# Side-chain substitutions in a nanobody against a putative *Nitrospina* ferredoxin

The target was a putative ferredoxin from *Nitrospina*: MPKITVHDTETGEQKVFKVGYGGNLRKAAQHHDISLYRGLHEYTNCHGMGSCGTCLVEIEPMEHVNDHGLIEKLHKINGNRKLACRTKVYGDISIKTKLVE

The starting nanobody, numbered sequentially along its chain, was: QVQLVETGGGSVQAGDSLTLSCAASERIESFNTIGWYRQVPGKEREPVAALNIRNGGVNYADSVEGRFTISRDNAKNTMYLRMSSLKPEDTAVYYCAAEYEGYDGTLTEYWGQGTQVTVSS

All structures and binding effects described here were computed, not measured.

## The target's Leu70 helix and its surroundings

The first round introduced Gly35Leu/Arg54Gln/Glu99His into the binder. Gly35 in CDR1 grazed the target's Leu70, and Arg54 in CDR2 had no steady partner. Glu99 in CDR3 lay against the target's Gly69 and Leu70 and hydrogen-bonded to the Leu70 backbone. Swapped into the starting design, these substitutions impaired predicted binding. No reliable pose emerged, so crowding near Leu70 and loss of the hydrogen bond were only possible explanations.

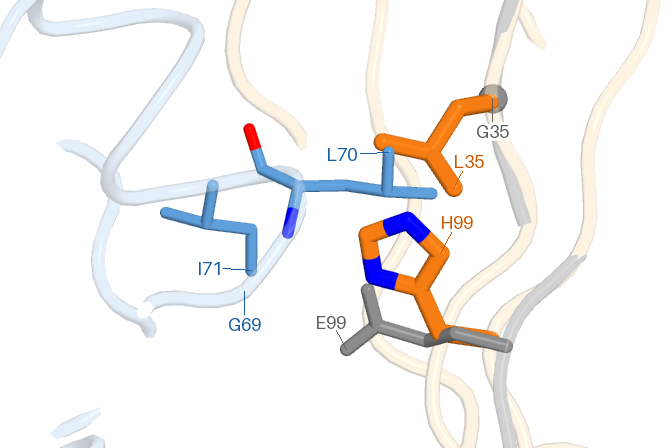
Glu99His and Gly35Leu, laid onto the earlier pose near the target's Gly69, Leu70 and Ile71, with old side chains gray, new ones orange and target residues blue. Throughout, dashed lines are the polar contacts of just the one model drawn; the text goes by what most predictions agree on, which may be fewer bonds.

Asn52His altered a CDR2 residue that only brushed the target's Met49, Ile71 and Arg86. Predicted binding afterwards was essentially unchanged. The histidine packed against Ile71 and Arg86 and hydrogen-bonded to the latter, but these contacts brought no evident benefit, and Asn52 was retained.

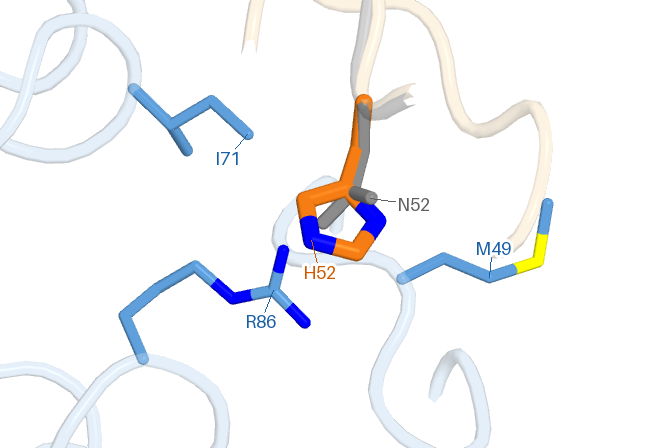
Asn52His beside the target's Met49, Ile71 and Arg86.

Glu99Thr/Leu107Tyr replaced the glutamate at the helix together with a CDR3 leucine that packed on the target's Asp67 and bonded to it through the binder's backbone. After these substitutions, the predicted affinity was lower, and the starting design remained the current lead. The variant could not be placed with confidence. Threonine may have been too short to reach the Leu70 backbone, or tyrosine too bulky beside Asp67.

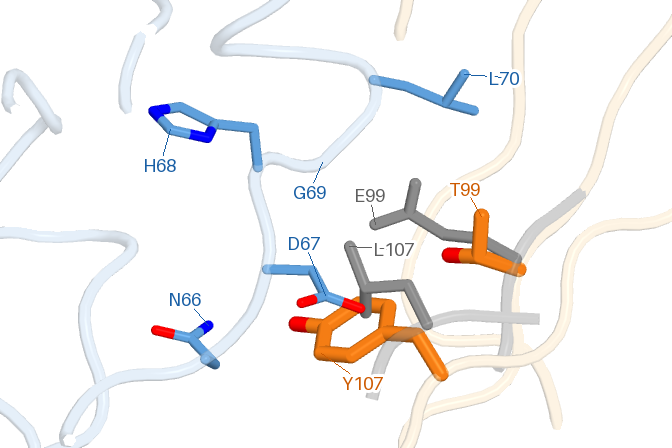
Leu107Tyr and Glu99Thr, laid onto the earlier pose along the target's Asn66 to Leu70.

## CDR3 near the target's Tyr90 and Lys88

Asp104Arg reversed the charge of a CDR3 residue in marginal contact with the target's Tyr90. Computed affinity turned out much higher, and the variant became the current lead. Arg104 hydrogen-bonded to the target's Tyr21 and to the backbone of Tyr90, on which it also packed. Binder Asn59 gained a bond to the target's Met49 backbone, while binder Glu99, Glu101 and Tyr103 lost contacts. The long, hydrogen-donating side chain probably reached partners unavailable to aspartate, and its charge may have suited the target's nearby Glu63.

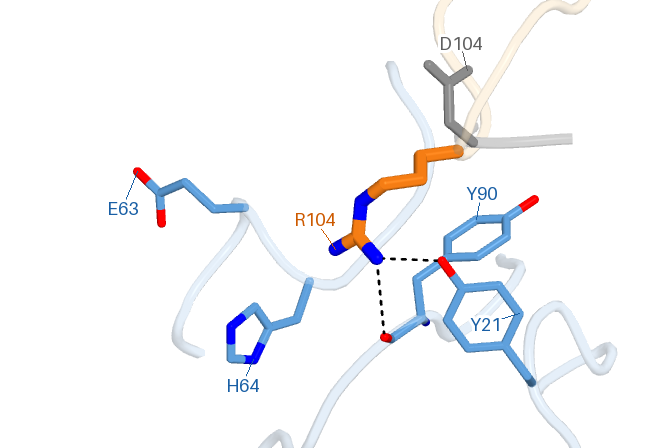
Asp104Arg among the target's Tyr21, Glu63, His64 and Tyr90.

Ile34Val/Arg104Tyr exchanged that arginine and shortened a CDR1 residue at the fringe of the target's Leu70. The complex was predicted to form less readily, and neither substitution was kept. Val34 remained peripheral, while Tyr104 packed on the target's Tyr21 without either of the arginine's hydrogen bonds. Their loss was the likelier cause, although an effect of the valine could not be excluded.

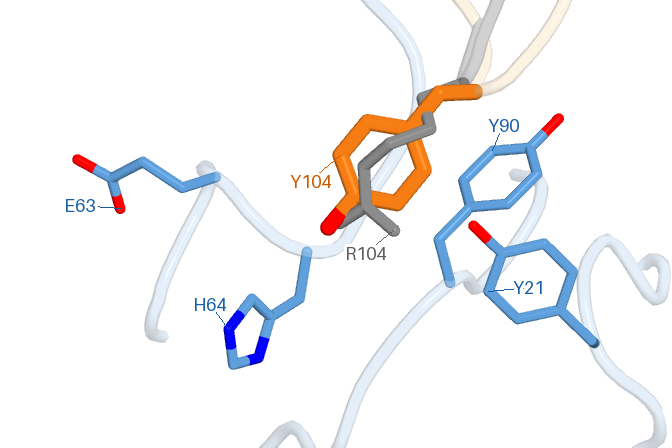
Arg104Tyr with the target's Tyr21, Glu63, His64 and Tyr90.

Glu101Leu removed a CDR3 carboxylate that packed on the target's Lys88 and formed a salt bridge with it. In the current lead, the substitution did not appreciably alter predicted binding and was not adopted. Leucine still packed on Lys88, and binder Glu99 regained its packing on the target's Leu70. The salt bridge thus appeared dispensable, as exposed ion pairs often are.

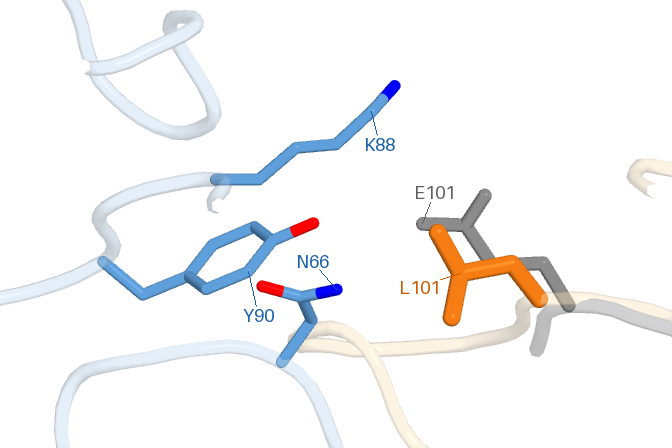
Glu101Leu near the target's Asn66, Lys88 and Tyr90.

## The target's Met49 and Asp67 loops and the helix between them

Asn59Met/Gly105Tyr/Leu107Ile involved both loops. In CDR2, Asn59 hydrogen-bonded to the target's His75 and the backbones of Met49 and Ser51, and packed on Ser51 and Ile71. In CDR3, Gly105 and Leu107 made backbone bonds to the target's Asp67. Predicted binding was greatly reduced, with no dependable pose, and the variant was discarded. Methionine could not have reproduced the asparagine's polar network, but the other substitutions might equally have distorted CDR3.

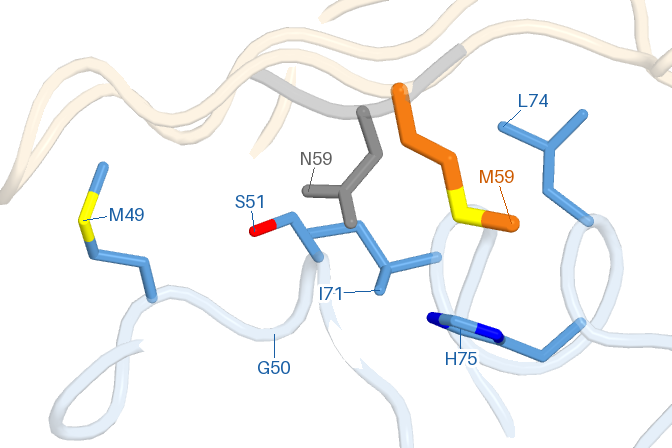
Asn59Met facing the target's Met49, Gly50, Ser51, Ile71, Leu74 and His75.

Gly35Ile/Glu101Thr/Thr106Asp changed the glycine near the target's Leu70, the partner of its Lys88, and a CDR3 threonine that grazed its Asp67. The expected affinity was far lower, and the current lead stood. No credible complex was obtained. Since leucine had been tolerated at position 101, bulk at position 35 or repulsion between Asp106 and the target's Asp67 seemed more plausible causes than the lost salt bridge.

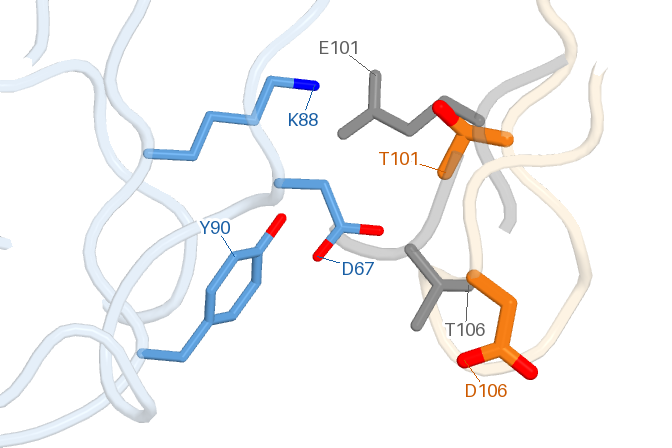
Glu101Thr and Thr106Asp, laid onto the earlier pose near the target's Asp67, Lys88 and Tyr90.

In Ile34Trp/Glu99Ile, the binder's Ile34 had scarcely met the target's Leu70, whereas Glu99 had bonded to that residue's backbone and rested on Gly69. Modelled affinity turned out much lower, so the pair was dropped. The pose was again unresolved. An isoleucine side chain cannot hydrogen-bond, and tryptophan may have overfilled a position that usually faces the nanobody core.

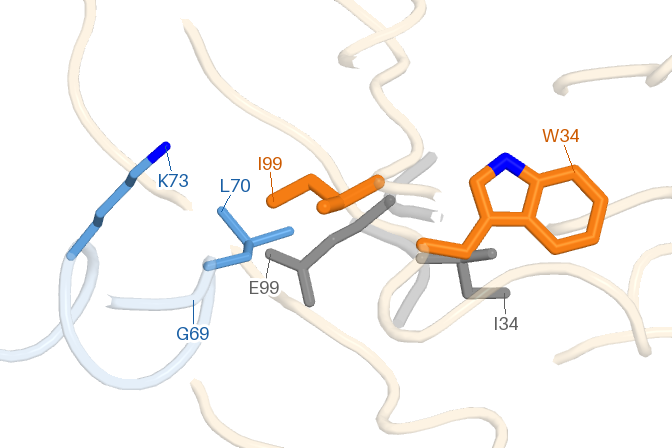
Glu99Ile and Ile34Trp, laid onto the earlier pose by the target's Gly69, Leu70 and Lys73.

## The target's Asn66, Arg86 and Lys73

Glu101Trp returned to the binder residue paired with the target's Lys88. Upon this substitution, the complex was predicted to form more readily, and the variant became the current lead. Trp101 packed on the target's Asn66 and Arg86 and hydrogen-bonded to the Asp67 backbone. Binder Glu99 recovered its packing on the target's Leu70, although Asn59 lost its bond to the target's Met49. The indole's broad face and NH donor apparently offered more here than the salt bridge had.

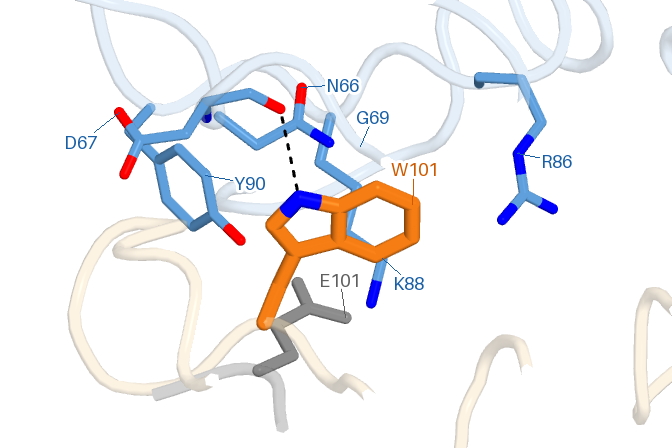
Glu101Trp among the target's Asn66, Asp67, Gly69, Arg86, Lys88 and Tyr90.

Gly56Ala/Val58Met/Gly105Ala altered two CDR2 residues lightly touching the target's Met49 and Ser51, respectively, and the glycine whose backbone bonded to the target's Asp67 and Tyr90. Together they severely impaired predicted binding and were not retained. Ala56 had no stable contact and Met58 stayed marginal, while Ala105 packed on the target's Asn66 and Tyr90 but lost both hydrogen bonds. This suggested, without isolating the effect, that even a methyl group at position 105 disturbed the close approach of CDR3.

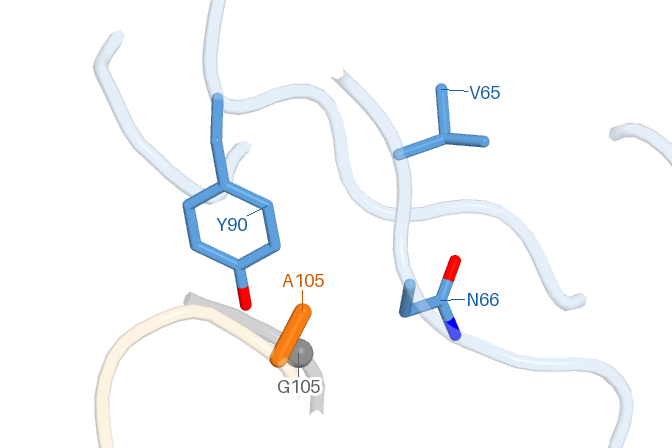
Gly105Ala beside the target's Val65, Asn66 and Tyr90.

Asn52Asp/Glu109Gln moved a negative charge from CDR3 to CDR2. Asn52 had lain loosely beside the target's Ile71 and Arg86, and Glu109 had formed a salt bridge with its Lys73. Predicted binding improved, and both substitutions entered the current lead. Asp52 formed a salt bridge with Arg86, Gln109 only grazed Lys73, and binder Asn59 regained its bond to the target's Met49. As histidine at position 52 had made no difference, charge pairing with Arg86 was a plausible source of the gain, though neither substitution was tested alone.

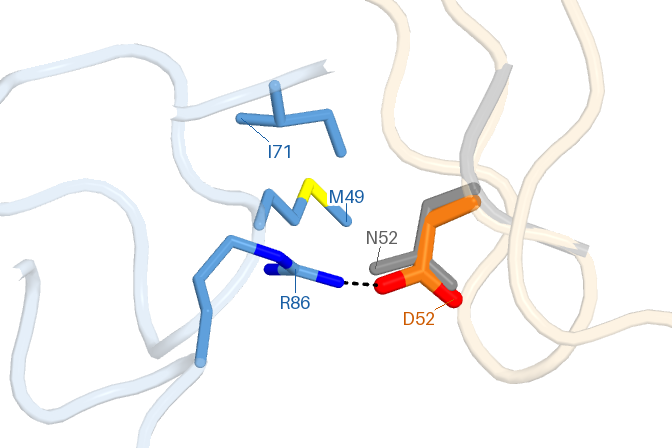
Asn52Asp with the target's Met49, Ile71 and Arg86.

Leu107Ser/Gln109Arg replaced the leucine resting on the target's Asp67 and the glutamine near its Lys73. The predicted affinity was lower, and the current lead was kept. Ser107 preserved the backbone bond but not the packing. Arg109 packed on the target's Leu70 and Lys73, bringing like charges together, and binder Trp101 lost its bond to the target's Asp67. Repulsion, the smaller residue at position 107, or both probably outweighed the added packing.

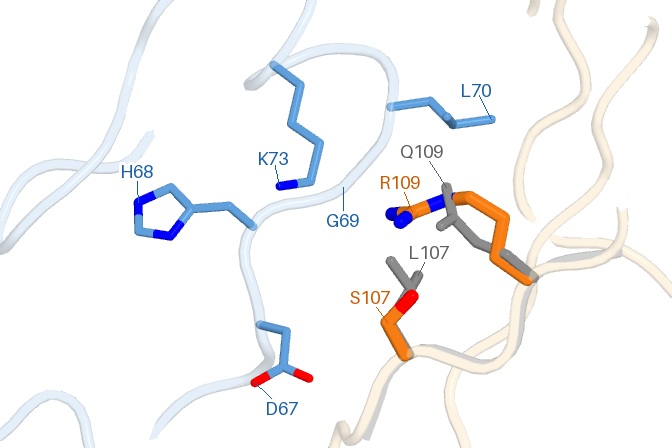
Leu107Ser and Gln109Arg along the target's Asp67, His68, Gly69, Leu70 and Lys73.

## CDR2 and CDR3 at the flanking loops

In Asn32Asp/Gly56Asp/Asn59Thr, the first two binder residues, in CDR1 and CDR2, had no persistent contacts, whereas Asn59 bridged the target's Met49 loop and its helix. Computed affinity turned out higher, and all three substitutions were carried forward. Thr59 hydrogen-bonded to the target's Gly50 backbone and packed on Ser51, Leu74 and His75, while Asp32 and Asp56 merely approached the target's Lys88 and Met49, respectively. Threonine's hydroxyl and methyl groups may have suited this partly polar site, or the added acids may have complemented nearby basic residues.

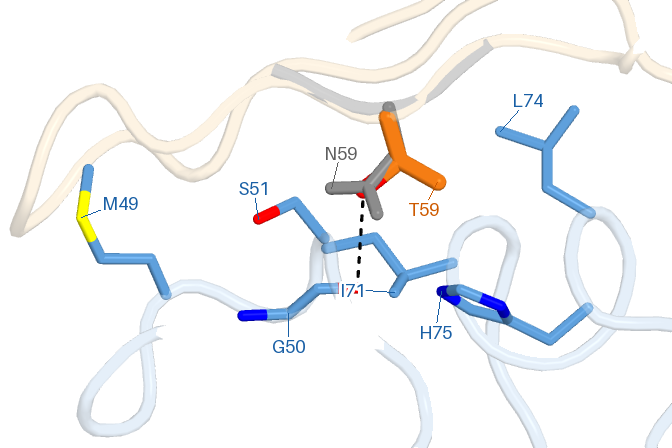
Asn59Thr between the target's Met49, Gly50 and Ser51 and its Ile71, Leu74 and His75.

Asp32Tyr/Gly35Arg/Arg104Ser changed two CDR1 residues in slight contact with the target's Lys88 and Leu70, and the arginine bonded to its Tyr21. The complex was predicted to form far less readily, and the variant was set aside without a trustworthy pose. Serine presumably could not reach Tyr21, and arginine at position 35 may have lacked room.

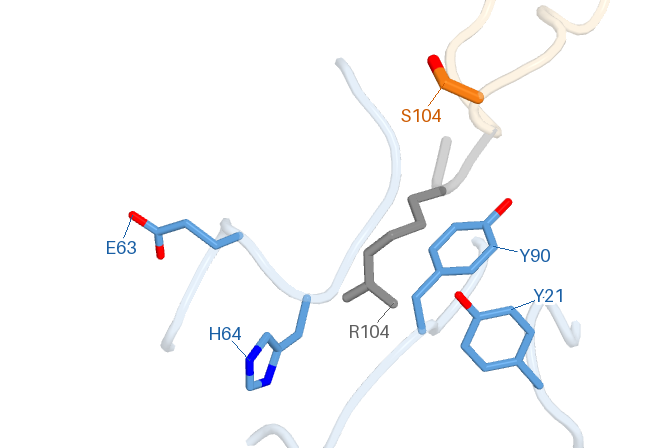
Arg104Ser, laid onto the earlier pose near the target's Tyr21, Glu63, His64 and Tyr90.

Trp101Leu removed the indole that packed on the target's Asn66 and bonded to the Asp67 backbone. The substitution left predicted binding about the same, and tryptophan was retained. Leu101 packed on the target's Asn66 and Lys88, and binder Leu107 gained contact with the target's Gly69. The indole's hydrogen bond therefore seemed inessential in this background. The contacts did not explain why leucine matched tryptophan here after only matching glutamate earlier.

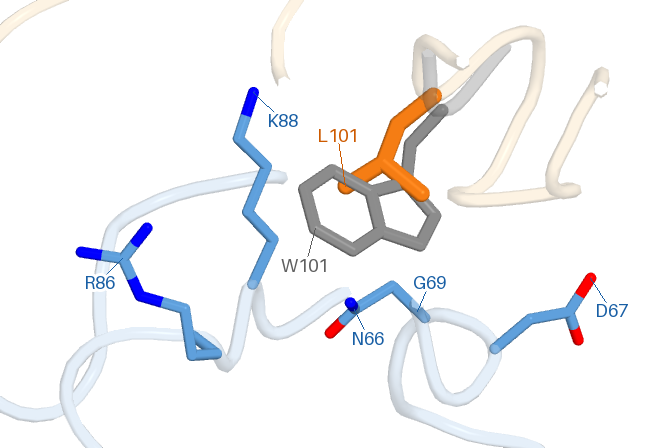
Trp101Leu near the target's Asn66, Asp67, Gly69, Arg86 and Lys88.

Val58Leu enlarged a CDR2 residue that skimmed the target's Ser51. Predicted binding was effectively unchanged, and valine stayed. Leucine was just as peripheral, which probably explained the indifference.

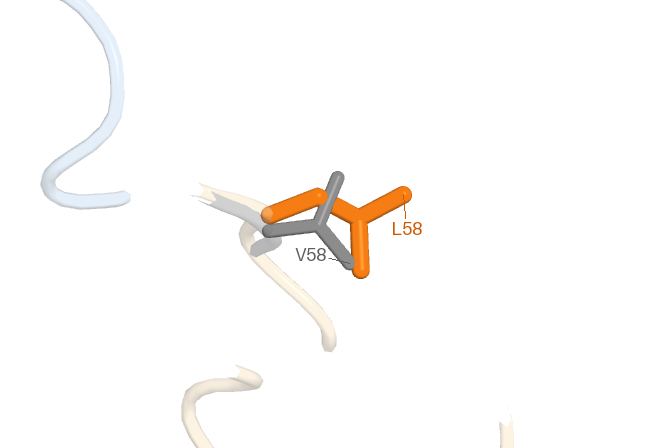
Val58Leu, with no target residue close enough to be drawn.

Ala50Gly/Val58Ile/Gly105Pro altered a CDR2 alanine packed on the target's Leu70, the same peripheral valine, and the glycine bonded to the target's Asp67 and Tyr90. The expected affinity was lower, and the current lead was unchanged. Gly50 of the binder touched the helix only faintly, and Ile58 remained marginal. Pro105 packed on the target's Asn66 and Tyr90 and kept the Asp67 bond, but the Tyr90 bond disappeared, as did that between Arg104 and the target's Tyr21. Looser helix packing and a shifted CDR3 may both have contributed.

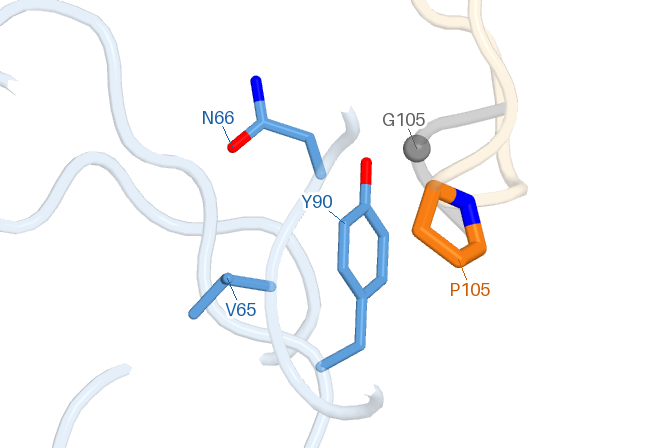
Gly105Pro against the target's Val65, Asn66 and Tyr90.

## The interface as a whole

The best design carried Asn32Asp/Asn52Asp/Gly56Asp/Asn59Thr/Glu101Trp/Asp104Arg/Glu109Gln. It had a confidently modelled interface and was predicted to bind far better than the starting nanobody.

Its sequence was: QVQLVETGGGSVQAGDSLTLSCAASERIESFDTIGWYRQVPGKEREPVAALDIRNDGVTYADSVEGRFTISRDNAKNTMYLRMSSLKPEDTAVYYCAAEYWGYRGTLTQYWGQGTQVTVSS

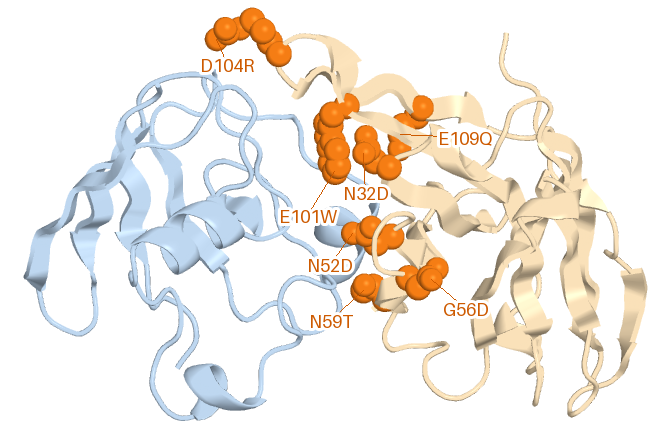
The whole final complex, with the target pale blue, the binder pale orange and side chains differing from the start as orange spheres.

The predictions favored a binder that covered the target's helix and hydrogen-bonded to the loops around it. Binder Thr33, Tyr37, Pro47 and Ala50 supplied a largely nonpolar surface for the target's Leu70, Ile71, Lys73 and Leu74, and Glu99 bonded to the Leu70 backbone. In CDR3, Gly105 and Leu107 held the target's Asp67 through backbone bonds, while in CDR2, Asn55 and Thr59 engaged the target's Gly48 to Ser51.

The clearest predicted preference was for arginine at binder position 104, a long donor able to reach the target's Tyr21. Position 101 favored tryptophan against the target's Asn66, although leucine served comparably in the final background. An acid at position 52 opposite the target's Arg86 and a small hydroxyl-bearing residue at 59 were supported only in combination with other substitutions. Salt bridges to the target's Lys88 and Lys73 appeared expendable.

The predictions disfavored every variant that enlarged the binder's Gly35 or Gly105, replaced Glu99 or Leu107, or put a positive charge at position 109 beside the target's Lys73. Each of these changes came with others, so they marked risks rather than established individual causes.